Q: The target is a bacterial MoaD/ThiS family protein.

Target sequence: MHLQVFLNATLRRYVPGYDPYQGLSLEVAPGATVAQVINRLGLPPQEVTIIMVDGLRRDMDYTLQGNERLGLFPPIGGG

Starting minibinder sequence: SRARHLYMIDFFELLITVFPNDKKVQKHSKKLIKLVKEFMANPTKELKKKIRKELRKAMKVLSKHFSAFDKHYNAFIKWMQ

Predicted starting complex, target first:
Amino acid sequence: MHLQVFLNATLRRYVPGYDPYQGLSLEVAPGATVAQVINRLGLPPQEVTIIMVDGLRRDMDYTLQGNERLGLFPPIGGG
Amino acid sequence: SRARHLYMIDFFELLITVFPNDKKVQKHSKKLIKLVKEFMANPTKELKKKIRKELRKAMKVLSKHFSAFDKHYNAFIKWMQ
Repeated sequence: MHLQVFLNATLRRYVPGYDPYQGLSLEVAPGATVAQVINRLGLPPQEVTIIMVDGLRRDMDYTLQGNERLGLFPPIGGG
Repeated sequence: SRARHLYMIDFFELLITVFPNDKKVQKHSKKLIKLVKEFMANPTKELKKKIRKELRKAMKVLSKHFSAFDKHYNAFIKWMQ
């Protein structure tokens, strides 16, 4: 399944060469969860506080449906 | 500081991307990006006031969907005091 992943602010430091206009294009297995994507990208899960999928807030255990736009936001004020 | 204002711009740019079909999110986010960029170029009390007013409007729209961004709103208002 195809996903686009967009990283806000300090989460970008974990993905060198991240392009905010294109995001990250990923191919994932059917049944993949947001947690599995976070782990695959090397993001610390405790630094992902808001998960948006196609304009809806989801949790880490959300099963991705394919062709989704995933937005990941870190804690505000966490430096 | 410049880092805080760049954070605000980046935040609203991401909202535009992840809410592609929400006209109110699009409208308020685009206006906030413009106002914050204007403030960075020419910091005035008038622009701070406009930004705070627009943040309150954007929060009303976002809170209908989620309260997930309450901490972002509180921080942005404090930064624009």

A: All structures and mutation outcomes here are computed predictions, not measurements.

Q: What is the expected binding outcome of the binder mutation p.Phe76Tyr?

A: Probably diminished binding. Binder Phe76, in helix 4, rests against target Ile76, whereas the tyrosine variant cannot be placed reliably. The added hydroxyl may suit this nonpolar contact poorly, and Phe76 stays.

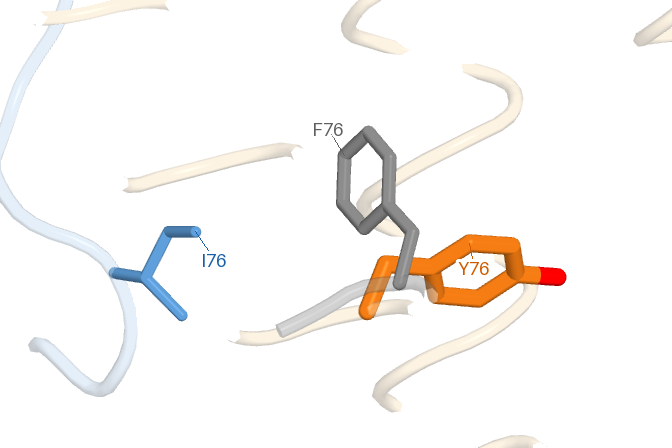
Binder p.Phe76Tyr and target Ile76, with the old side chain gray, the new one orange and the target residue blue. The close-ups each come from a single predicted structure, whose polar contacts are dashed; the discussion ignores those that don't recur across predictions.

Q: Briefly, how does p.Phe11Arg change binding?

A: It is predicted to erode binding. Binder Phe11, in helix 1, meets target Phe73, and with arginine no convincing arrangement emerges. A charged group is probably a poor substitute in that aromatic pairing.

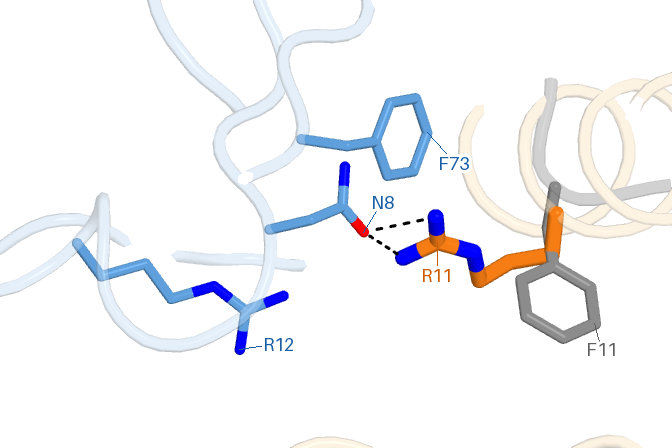
Binder p.Phe11Arg with target Asn8, Arg12 and Phe73, the old binder overlaid on the new pose.

Q: Is p.Leu14Asp likely to reinforce the interaction?

A: Yes, it is predicted to, and this variant becomes the running best. In binder helix 1, Leu14 touches target Phe6, Asn8 and Phe73. Aspartate stays against Asn8, hydrogen-bonds to it and forms a salt bridge with target Arg12.

Binder Val18 also gains contact with target Met52 and Phe73, while binder Asp10 loses its hydrogen bonds to target Asn8 and the Ala9 backbone. The new contacts apparently outweigh the losses.

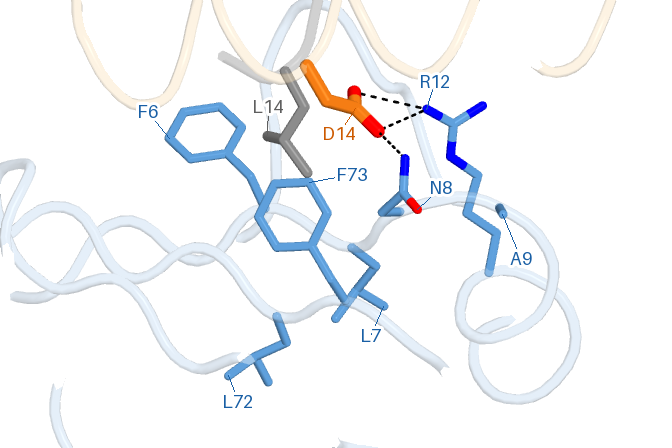
Binder p.Leu14Asp with target Phe6, Asn8, Arg12 and Phe73.

Q: Does p.Ala68Trp retain, exceed or fall short of the running best's binding?

A: It falls far short in the prediction. Binder Ala68, in helix 4, lies against target Arg57. Tryptophan leaves the binder's placement uncertain, perhaps because its rings need more room.

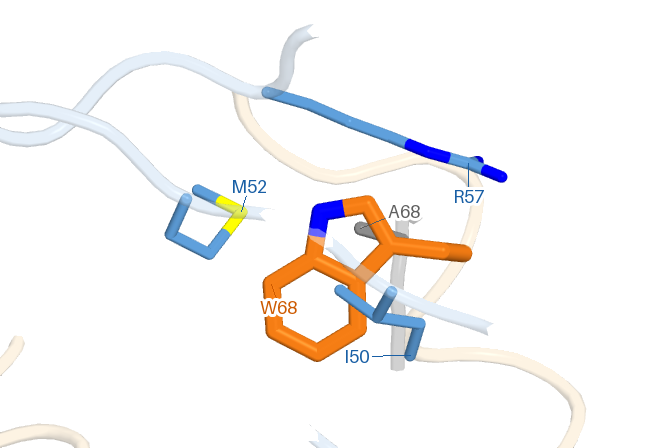
Binder p.Ala68Trp with target Ile50, Met52 and Arg57.

Q: Frankly, is p.Ala68Lys bad news for binding?

A: Yes, predicted binding suffers greatly, and no dependable complex emerges. Lysine would put a long, positive side chain where binder Ala68 meets target Arg57, so both crowding and repulsion are plausible.

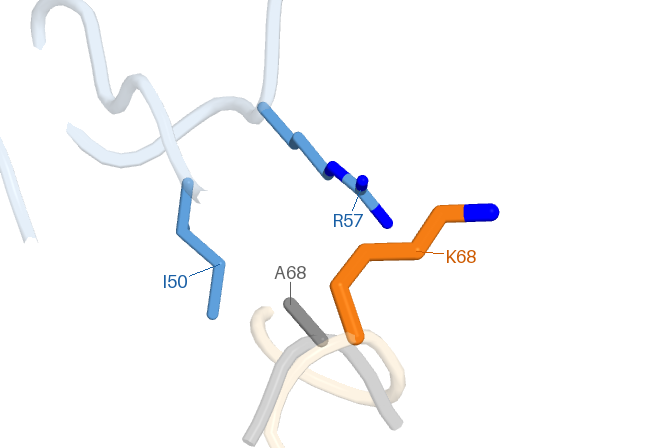
Binder p.Ala68Lys with target Ile50 and Arg57.

Q: What outcome is expected from p.His72Val?

A: Probably much weaker binding. Binder His72, in helix 4, leans on target Ile76, while the valine variant has no reliable fit. A short, branched side chain may lack the reach, and valine is also a modest helix former.

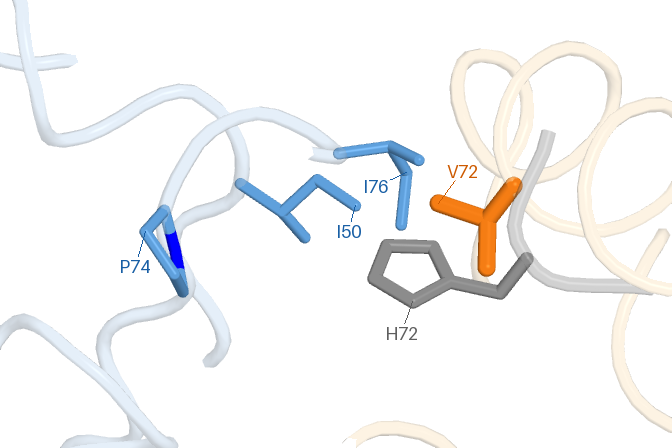
Binder p.His72Val with target Ile50, Pro74 and Ile76.

Q: What does p.Phe66Asn do to binding?

A: It greatly boosts predicted binding and is carried forward. In the running best, binder loop residue Phe66 has no consistent target contact, but asparagine settles against target Met52 and Arg57. Binder His72 gains a hydrogen bond to the backbone of target Pro74.

Binder Asp14 loses its close packing with target Asn8, though not the hydrogen bond, and binder Ala68 leaves target Arg57. The smaller, polar loop residue may let the binder seat itself better.

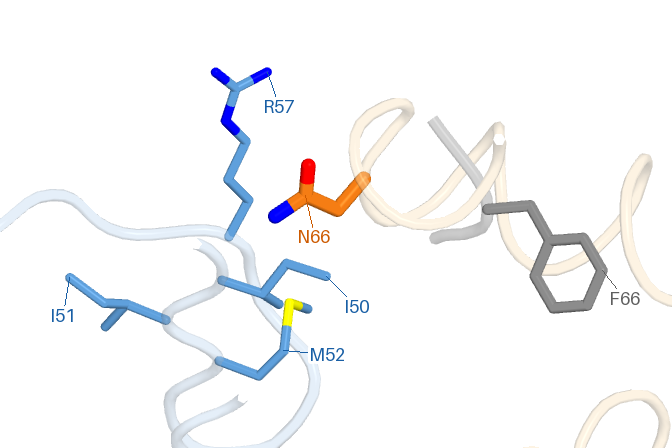
Binder p.Phe66Asn with target Ile50, Met52 and Arg57, the old binder overlaid on the new pose.

Q: Is the interaction likely to be strengthened by p.Phe11Trp?

A: No, it is predicted to be undermined. Tryptophan preserves binder Phe11's contact with target Phe73, touches target Asn8 and hydrogen-bonds to it through its own backbone. Binder Asp14 also closes up against Asn8 again. These added contacts do not explain the decline, and Phe11 stays.

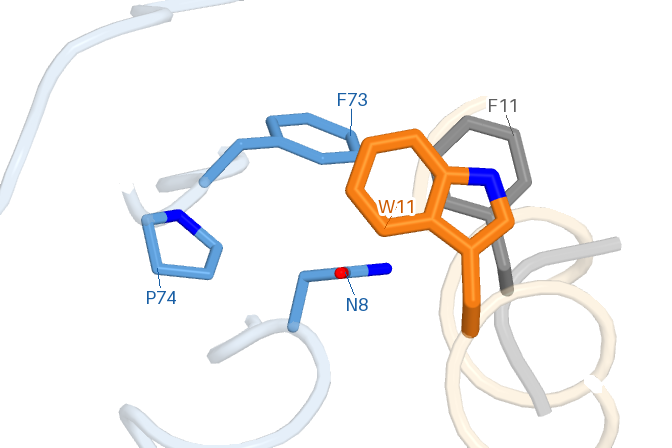
Binder p.Phe11Trp with target Asn8, Phe73 and Pro74.

Q: Does p.Phe69Leu match, beat or trail the running best?

A: Its modelled binding trails far behind. Binder Phe69, in helix 4, spans target Ile50, Met52 and Phe73. Leucine yields no trustworthy placement, suggesting that this hydrophobic patch needs the breadth of a ring.

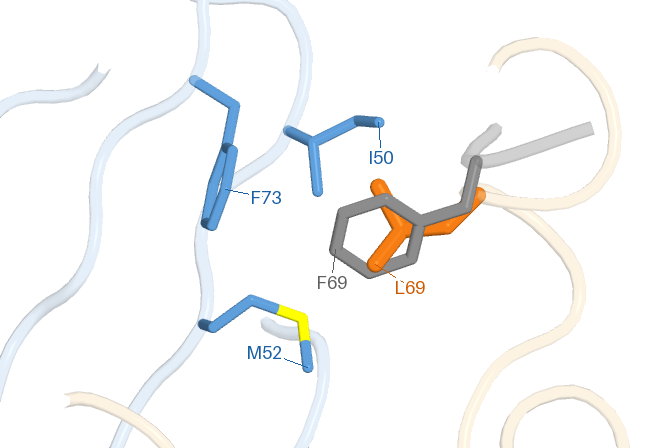
Binder p.Phe69Leu with target Ile50, Met52 and Phe73.

Q: Plainly, does p.Val18Asn spell trouble for binding?

A: Yes, computed binding drops sharply. Binder Val18, in helix 1, nestles against target Met52, Gly71 and Phe73, of which asparagine keeps only Phe73. Binder His72 loses its hydrogen bond to target Pro74, although binder Asp14 regains packing with target Asn8. A polar amide seems ill suited to this largely nonpolar spot.

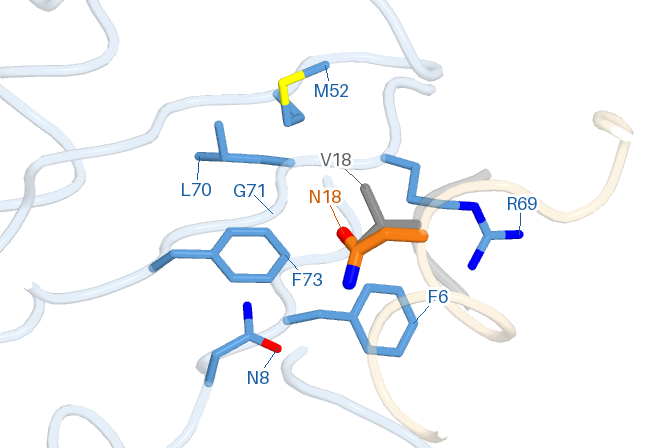
Binder p.Val18Asn with target Phe6, Met52, Gly71 and Phe73.

Q: With binder Asn66 in place, what is expected of p.Ala68Trp this round?

A: Probably greatly diminished binding again. Binder Ala68 now touches target Ile50, and tryptophan still gives no credible complex. A similar result in both backgrounds suggests that space here is tight.

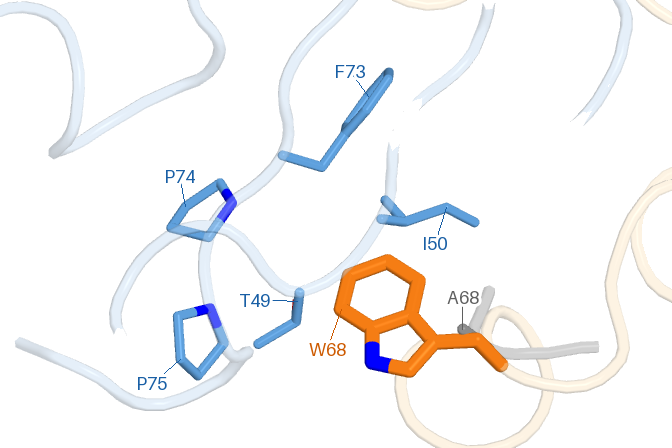
Binder p.Ala68Trp with target Thr49, Ile50, Phe73 and Pro74.

Q: In short, how does p.Phe69Arg affect binding?

A: It severely erodes predicted binding and leaves the docking uncertain. Arginine would bring a charge to where binder Phe69 covers target Ile50, Met52 and Phe73. Like leucine, it probably cannot reproduce the ring's fit.

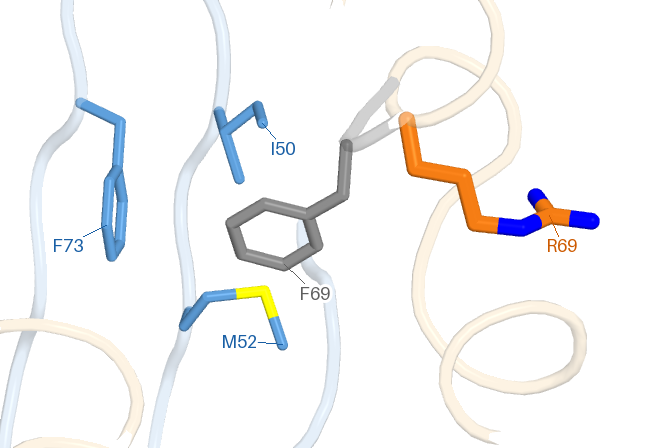
Binder p.Phe69Arg with target Ile50, Met52 and Phe73.

Q: Should p.Phe11Thr reinforce the interaction?

A: No, it is expected to undermine it badly. Threonine trades binder Phe11's contact with target Phe73 for a hydrogen bond to target Asn8. Binder His65 loses its hydrogen bond to the backbone of target Gly55, and binder Asn66 leaves target Met52.

Binder Val18 gains a backbone hydrogen bond with target Gly55, and binder Ala68 touches target Arg57, but these seem too little to compensate.

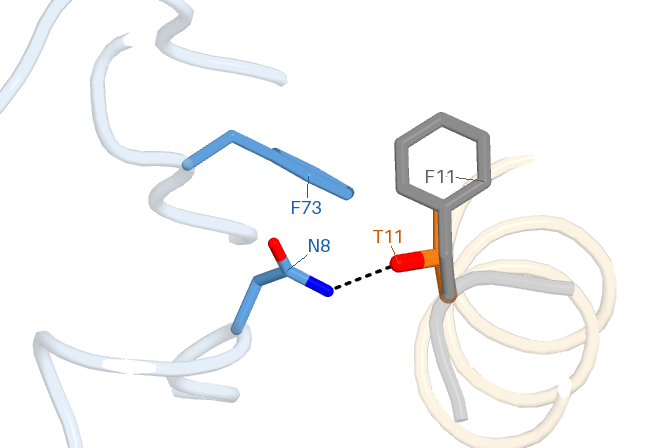
Binder p.Phe11Thr with target Asn8 and Phe73.

Q: Does p.His72Tyr keep, surpass or fall below the running best's binding?

A: It roughly retains predicted binding, so the running best keeps His72. Both binder residues touch target Ile76 and hydrogen-bond to the backbone of target Pro74, which may explain the tie. Tyrosine also reaches target Ile50, without evident benefit.

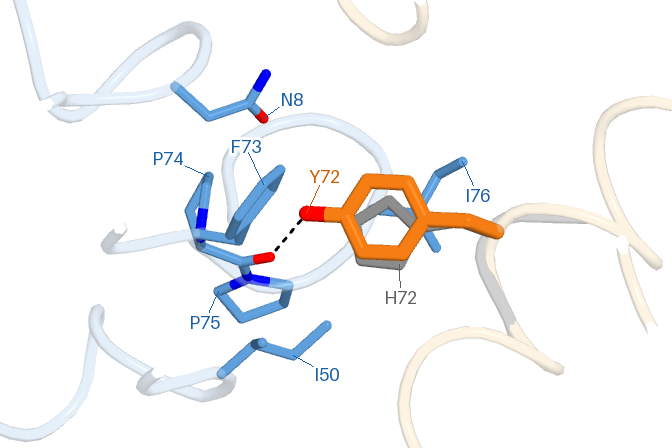
Binder p.His72Tyr with target Ile50, Pro74 and Ile76.

Q: Honestly, is p.Leu15Lys bad news?

A: Yes, modelled binding suffers heavily. Binder Leu15, in helix 1, sits against target Phe73, and the lysine variant cannot be positioned with confidence. A charge probably disrupts the hydrophobic cluster around that ring.

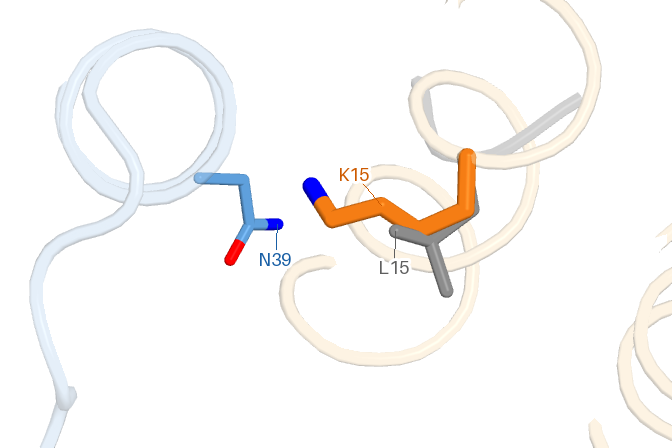
Binder p.Leu15Lys with target Asn39, the old binder overlaid on the new pose.

Q: What binding outcome is expected for p.Thr17Leu?

A: Probably improved binding, and the mutation is kept. In binder helix 1, both residues touch target Phe6 and use their backbone to hydrogen-bond to target Arg69. Binder Val18 now reaches Phe6 too. Leucine may cover that ring better or steady the helix.

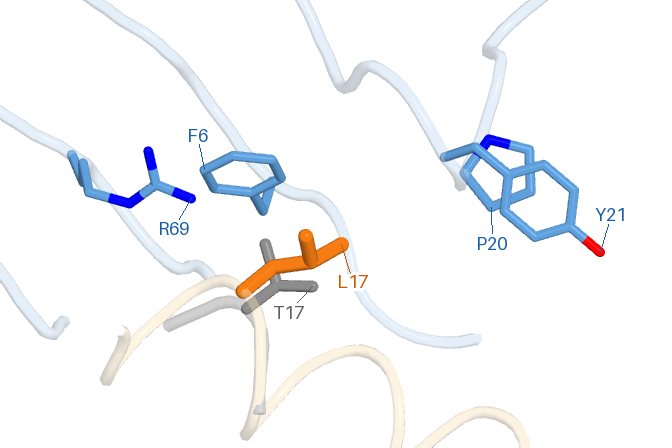
Binder p.Thr17Leu with target Phe6, Pro20, Tyr21 and Arg69.

Q: Which design ranks best overall?

A: The one combining p.Leu14Asp, p.Phe66Asn and p.Thr17Leu. It is predicted to bind far better than the start, with a confidently modelled interface.

Its sequence: SRARHLYMIDFFEDLILVFPNDKKVQKHSKKLIKLVKEFMANPTKELKKKIRKELRKAMKVLSKHNSAFDKHYNAFIKWMQ

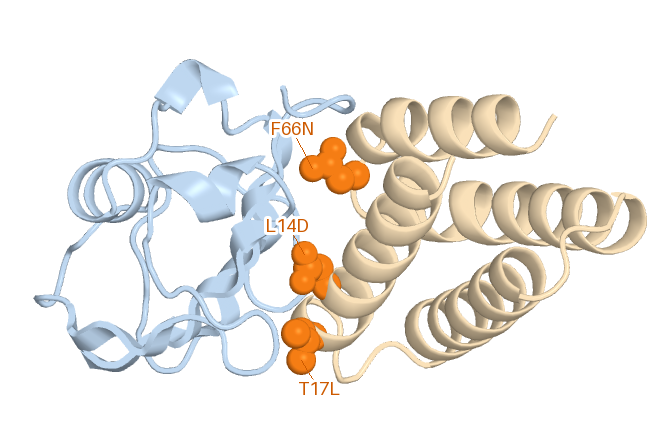
The whole final complex, with the target pale blue, the binder pale orange and side chains that differ from the start as orange spheres.

Q: What does this target want from a binder?

A: The predictions favor hydrophobic cover for target Phe73, supplied by binder Phe11, Leu15, Val18 and Phe69, with Phe69 also spanning target Ile50 and Met52. They prefer leucine at binder position 17, beside target Phe6. Binder Tyr7, His72, Ala75, Phe76 and Trp79 surround target Ile76, though only positions 72 and 76 are varied here.

Polar side chains are favored at particular binder positions: aspartate at 14, facing target Asn8 and Arg12, and asparagine at 66, beside target Met52 and Arg57. Position 72 suits a ring that can hydrogen-bond to the target backbone, either histidine or tyrosine.

On the binder, the predictions argue against bulk at 68, valine at 72, tyrosine at 76, and polar or charged replacements at 11, 15, 18 and 69. Shape appears to matter alongside hydrophobicity, since neither tryptophan at 11 nor leucine at 69 matches phenylalanine.